The target is a GyrI-like domain-containing protein: MELYILENTRTNNFIDPDMYSKITGIWQNVQGRPEVANMVIYGVYHNYESNYKGDYDLSIATSSFNTAKKLTVSEQGYTIFKVDRSKENGVFEAWQHIWALEESGELDRTYTLDYEKYDVNGEIEIFIAVNRD

The starting binder is a nanobody, numbered sequentially along its chain: QVQLQESGGGLVQAGGSLRLSCTASGRTDNTYSMGWFRQAPGKEREFVATVLLINDDTDYADSVKGRFTISRDNAKNTVYLQMNSLKPEDTAVYYCAANAGPGAIPEELKRYWGQGTQVTVSS

Here is the predicted structure of the unmutated complex.
Amino acid sequence: MELYILENTRTNNFIDPDMYSKITGIWQNVQGRPEVANMVIYGVYHNYESNYKGDYDLSIATSSFNTAKKLTVSEQGYTIFKVDRSKENGVFEAWQHIWALEESGELDRTYTLDYEKYDVNGEIEIFIAVNRD
Amino acid sequence: QVQLQESGGGLVQAGGSLRLSCTASGRTDNTYSMGWFRQAPGKEREFVATVLLINDDTDYADSVKGRFTISRDNAKNTVYLQMNSLKPEDTAVYYCAANAGPGAIPEELKRYWGQGTQVTVSS
Repeated sequence: MELYILENTRTNNFIDPDMYSKITGIWQNVQGRPEVANMVIYGVYHNYESNYKGDYDLSIATSSFNTAKKLTVSEQGYTIFKVDRSKENGVFEAWQHIWALEESGELDRTYTLDYEKYDVNGEIEIFIAVNRD
Repeated sequence: QVQLQESGGGLVQAGGSLRLSCTASGRTDNTYSMGWFRQAPGKEREFVATVLLINDDTDYADSVKGRFTISRDNAKNTVYLQMNSLKPEDTAVYYCAANAGPGAIPEELKRYWGQGTQVTVSS
């Protein structure tokens, strides 16, 4: 699957004092584009320094039209976590679950590239790259 | 809707110690970390210490490793920063921070700041 980058930032969830403004800023820029209103949008986590505690790139991307920068994303090798959209903080709860499974050793993440898929119907899925048996 | 209340700042001589406290109130169930940042006059806010709520793992800025210790009391929704061997360069306003809602959705992503507490280290 080829994804075309609309916006990109590099941050850290824990130590970057500008994390909130960086992430909300790239989303605001994407949401200000009228052409994206009816598209599947991807939040792509890549270029990991280490694990979830380290620095990473977040790219907001689309498959619907070309831009100057693209990511080639495998369609295999993911564990898929469906977000419970009935919950106020469903995306956060999904990430907490992912981190808990990783910490317990039940999820063997590769830290190559992970993504959130935001479907036009409002469904959200998180794709976590894992080692195959 | 998380409120953070800091305390414990003040004036201390170099080589001294202070203990900062930060108590979280409100809706804290989606918070994944709490920590401390600081800002000296004319400088950008910088990271000091953090604790992850999933497993109590800690991390520190290199400039404070071995001198500062972050800890928490889950029963009180409180984090502490024990600051030992204080130096004049530790002089800053210290801010508590709480991070909630990781992920790309702006509606769930939150960073909360306390009001700050002044720490002044005289030589």

All structures and binding outcomes here are computed predictions, not measurements.

The first design makes the swap N55H in the binder's CDR2, and against the target it is predicted to perform worse than the parent sequence. N55 only grazes target Y52 and E103. The histidine variant cannot be placed reliably on the target, and such light original contacts do not explain the loss.

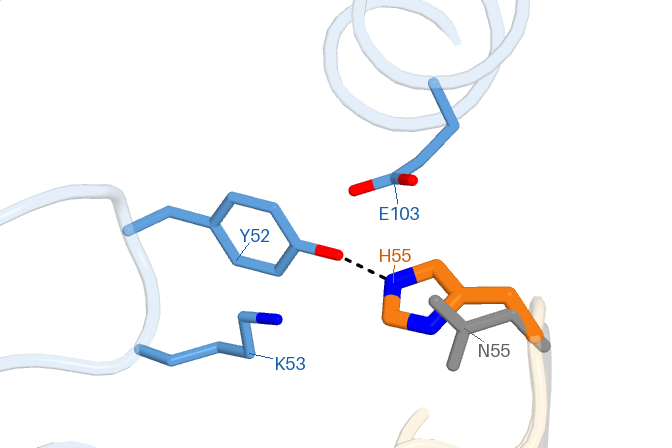
The N55H swap, with the old side chain in gray, the new one in orange, and target Y52, K53 and E103 in blue. Dashes in these pictures mark polar contacts in a single prediction; the text follows the consensus of the predictions, so the two can differ.

Assuming the binder acquires R27K in CDR1, the complex is expected to be less stable. R27 forms a salt bridge with target E88, whereas the lysine variant has no dependable binding geometry. Lysine keeps the positive charge, so arginine's longer reach or broad guanidinium group may be what matters.

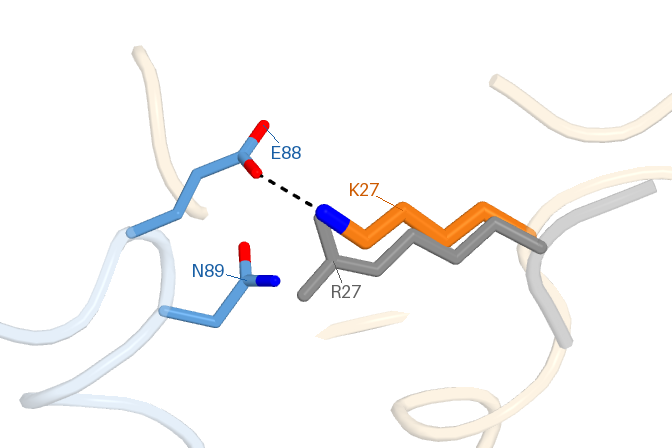
R27K beside target E88 and N89.

The sequence containing Y32F in CDR1 and E108D in CDR3 is predicted to bind more loosely. Y32 hydrogen-bonds to the backbone of target N13 and lies against F14, F92 and W99, while E108 hydrogen-bonds to the target backbone at G90, V91 and F92. Phenylalanine lacks the hydroxyl and aspartate is a carbon shorter, so either could break these bonds. The variant's placement is uncertain, and neither swap can be singled out.

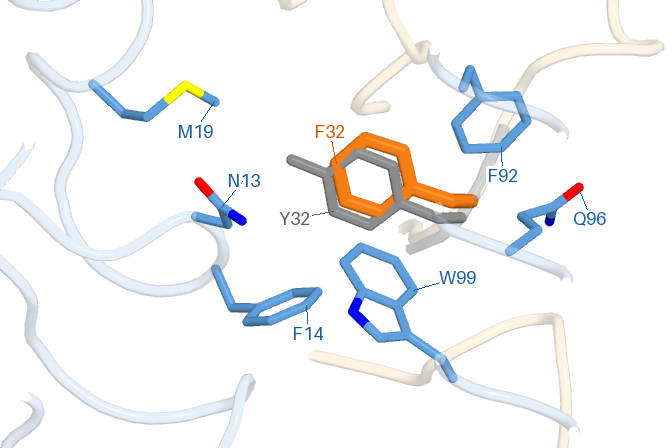
Y32F among target N13, F14, F92 and W99.

If L52M in CDR2 and A104I in CDR3 are applied to the binder, predicted binding goes down. L52 rests on target F14, Y52 and K53. A104 sits against target W27 and Y118, its backbone hydrogen-bonded to W27, Y45 and E116. No trustworthy complex emerges for the variant. A branched isoleucine could crowd that closely held backbone, though the methionine may also contribute.

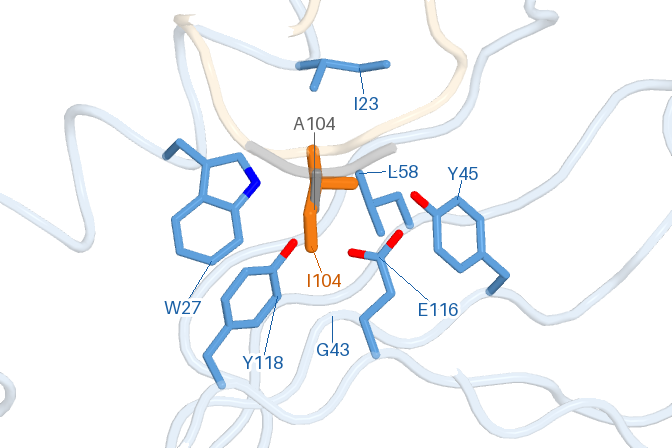
A104I with target W27, Y45, E116 and Y118.

Introduced into CDR2, D57N is a predicted setback for binding. D57 forms a salt bridge with target K53 but also lies near the negative charge of target E103. A neutral asparagine would remove both attraction and repulsion. Its contacts cannot be read with confidence, but the result suggests that the attraction counts for more.

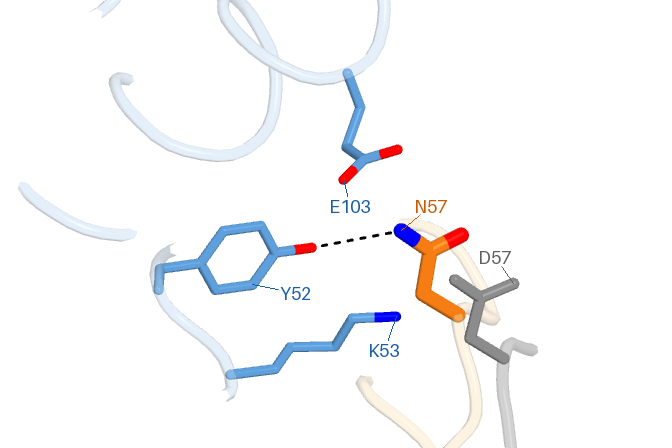
D57N near target Y52, K53 and E103.

If R27K in CDR1 and P106N in CDR3 go ahead together, the parent sequence is expected to remain the better binder. R27 pairs with target E88, and the P106 ring leans on target W27. How the variant sits is unresolved. Since R27K is already unfavorable alone, this design says little about asparagine at 106.

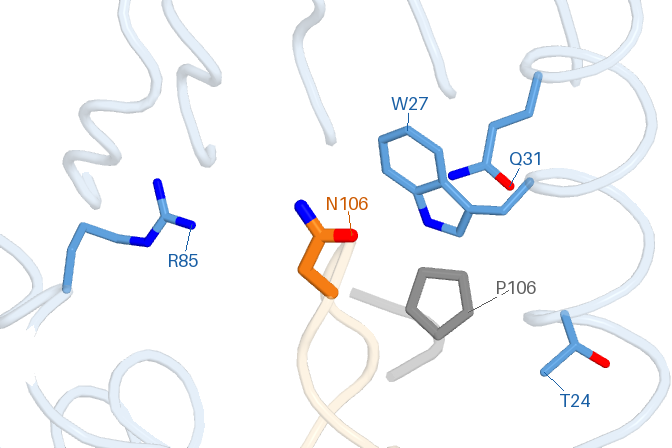
P106N, with the variant laid onto the parent sequence's pose, near target T24 and W27.

Against the target, the CDR3 variant G103F is predicted to perform worse than the parent sequence. G103 brushes target I23, Y45, V91, W95 and E116, while the phenylalanine variant has no reliable placement. With neighbors on so many sides, there is probably little room for an aromatic ring. The loop may also rely on backbone angles that glycine adopts most easily.

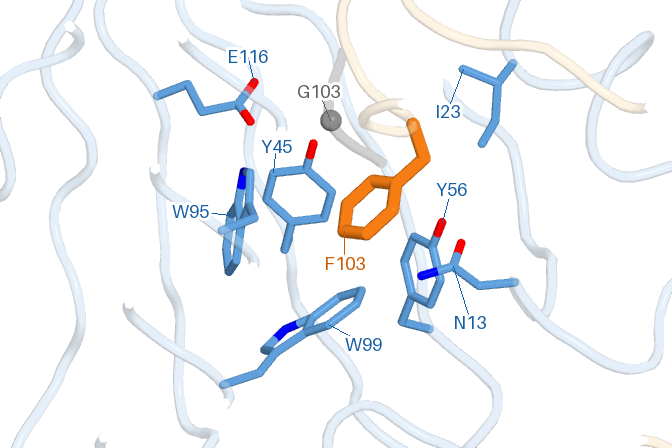
G103F among target I23, Y45, W95 and E116.

Assuming the binder acquires R27L, the modelled complex is less stable. Leucine has no charge with which to replace the CDR1 salt bridge to target E88, and no clear binding mode is found. Taken with the lysine result, this suggests that the site favors both the charge and the shape of arginine. The starting binder is still the parent sequence.

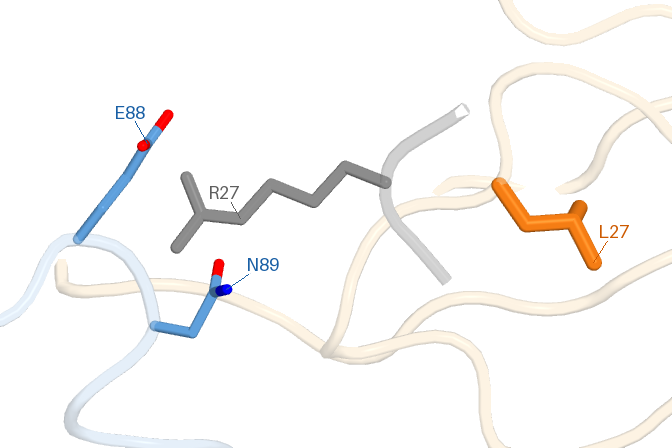
R27L beside target E88 and N89.

The sequence containing L52T in CDR2 is predicted to bind the target more tightly, and it becomes the parent sequence. Leucine touches target F14, Y52 and K53, whereas the smaller threonine keeps only F14 and K53. New contacts appear elsewhere: binder D57 settles against target K53, binder N99 against target M19, and binder P102 against target W95. A shorter, more polar side chain may therefore help indirectly, by letting the surrounding loops seat more closely.

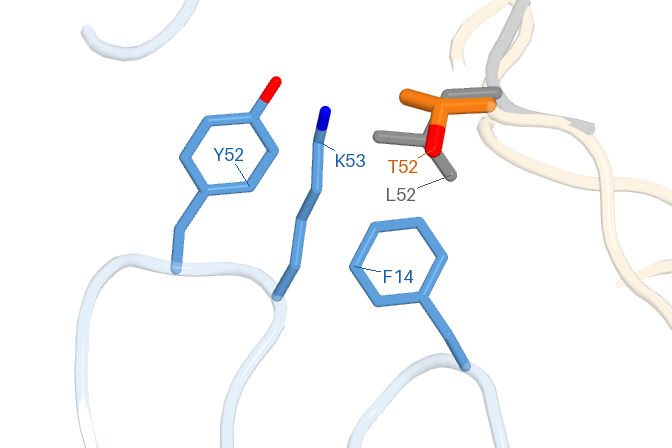
L52T with target F14, Y52 and K53.

If P102L is applied to CDR3, predicted binding goes up by a large margin, and the swap is carried forward alongside L52T. Leucine meets the same aromatic residues as proline does: target F92, W95 and W99. Nearby, binder P106 gains a contact with target T24, binder N99 loses target M19, and binder A104 loses both its packing and its backbone hydrogen bond with target W27. These exchanges do not by themselves explain so large a gain. Leucine may fill the aromatic patch more completely, or removing the proline ring may free the backbone to fit better.

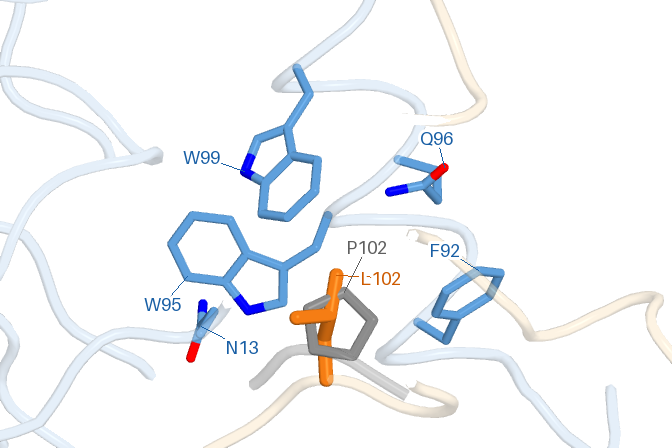
P102L against target F92, W95 and W99.

Introduced into this binder, A104Y is a computed setback for binding. In the parent sequence, this CDR3 alanine touches target L58 and hydrogen-bonds through its backbone to target Y45 and E116. Tyrosine instead lies against target W27 and Y118, and those hydrogen bonds disappear. Binder I105 gains a contact with target V91, while binder P106 loses target T24. The large ring seems to displace the loop, and its new packing apparently cannot repay the lost bonds.

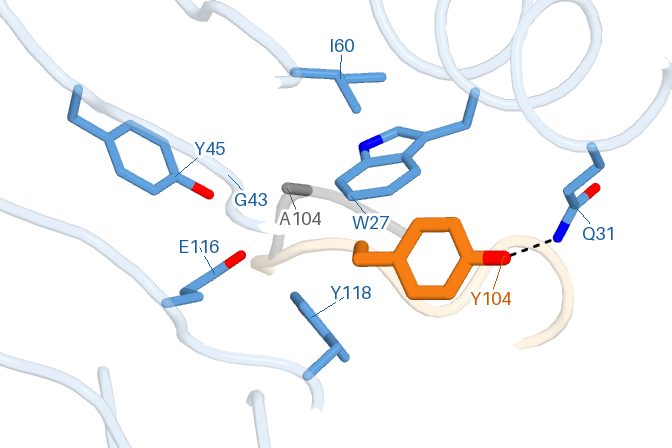
A104Y among target W27, Y45, E116 and Y118.

If A104S goes ahead, the parent sequence is expected to be roughly matched as a binder. Serine preserves the contact with target L58 and the backbone bonds to Y45 and E116. It also restores packing and a backbone bond with target W27, and its hydroxyl bonds to target E116 and Y118. A hydroxyl must give up its bonds to water on entering an interface, which may be why the additions bring no clear gain. Alanine is retained.

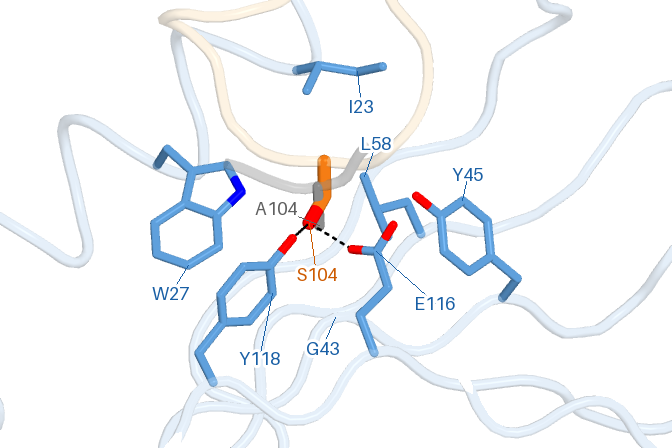
A104S with target W27, Y45, L58, E116 and Y118.

Against the target, the variant with D57E in CDR2 and L109Y in CDR3 is predicted to perform worse than the parent sequence. Glutamate, like aspartate, pairs with target K53 and stays near the negative charge of target E103. L109 rests on target Y20 and I23 and makes a backbone hydrogen bond to Y20. Tyrosine extends the packing to target M19 but loses that bond. This loss is a plausible cause, although the cost of the longer acid cannot be separated from it.

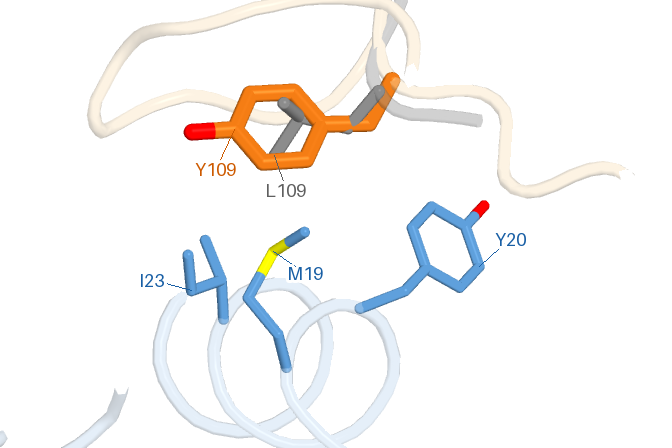
L109Y beside target M19, Y20 and I23.

Assuming the binder acquires I54L in CDR2 and E107S in CDR3, the complex is expected to be more stable, and both swaps enter the parent sequence. I54 touches target W99, while leucine, which branches farther from the backbone, reaches both W99 and A100. Neither glutamate nor serine at 107 makes a lasting contact with the target. Elsewhere, binder N30 gains a hydrogen bond to target N89, and binder A104 comes against target G43. Better packing at 54 is the more visible explanation, but serine could act through the loop's shape or charge, so the credit belongs to the pair.

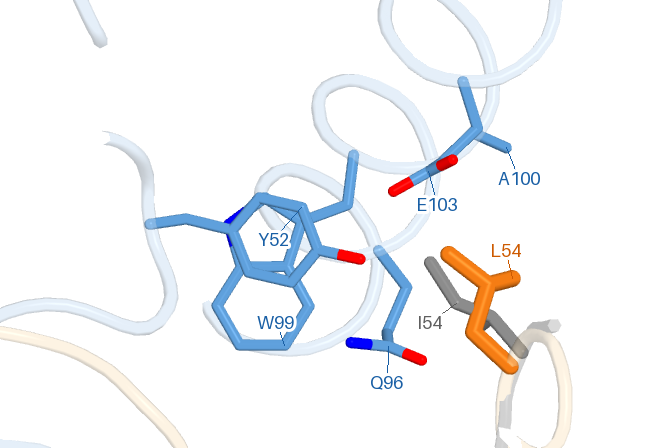
I54L near target W99, A100 and E103.

The sequence containing L102I in CDR3 is predicted to bind more loosely, so leucine stays. Isoleucine keeps the contacts with target F92, W95 and W99 and adds Q96, while binder A104 loses its contact with target G43. The two side chains are equal in size and similarly hydrophobic, which points to shape. A branch next to the backbone may fit the aromatic patch less well or shift the adjoining loop.

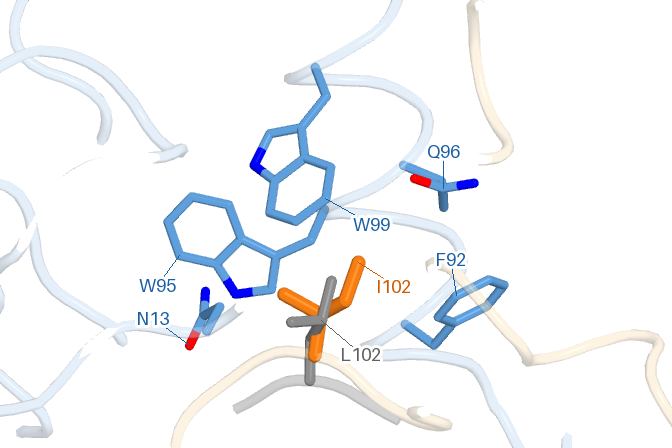
L102I against target F92, W95, Q96 and W99.

The best design overall carries L52T, I54L, P102L and E107S. It is predicted to bind far better than the starting binder, and its interface is modelled with confidence. Its sequence is: QVQLQESGGGLVQAGGSLRLSCTASGRTDNTYSMGWFRQAPGKEREFVATVTLLNDDTDYADSVKGRFTISRDNAKNTVYLQMNSLKPEDTAVYYCAANAGLGAIPSELKRYWGQGTQVTVSS

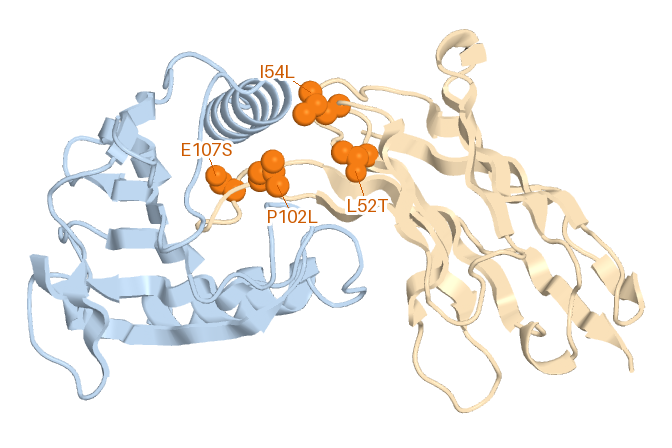
The final complex, with the target in pale blue, the binder in pale orange, and the side chains that differ from the start as orange spheres.

For this target, the predictions favor a binder whose CDR3 combines hydrophobic packing with a closely held backbone. Leucine at 102 suits the aromatic patch of target F92, W95 and W99 better than proline or isoleucine does. The next positions favor small residues: glycine at 103, and alanine or serine at 104, where the backbone bonds to target Y45 and E116. Farther along, the best design keeps E108 bonded to the target backbone from G90 to F92, and L109 against target Y20 and I23.

In CDR1 and CDR2, the predictions favor arginine at 27 for target E88, aspartate at 57 for target K53, and a compact threonine at 52 beside target F14. Asparagine is preferred to histidine at 55, and in the final complex it hydrogen-bonds to target E103. Binder Y32 and L54 both lie against target W99, although they, like E108 and L109, are tested only in paired swaps. The changes to avoid, on this computed evidence, are bulky side chains at 103 and 104, swaps that weaken either salt bridge, and extra packing that comes at the cost of backbone hydrogen bonds.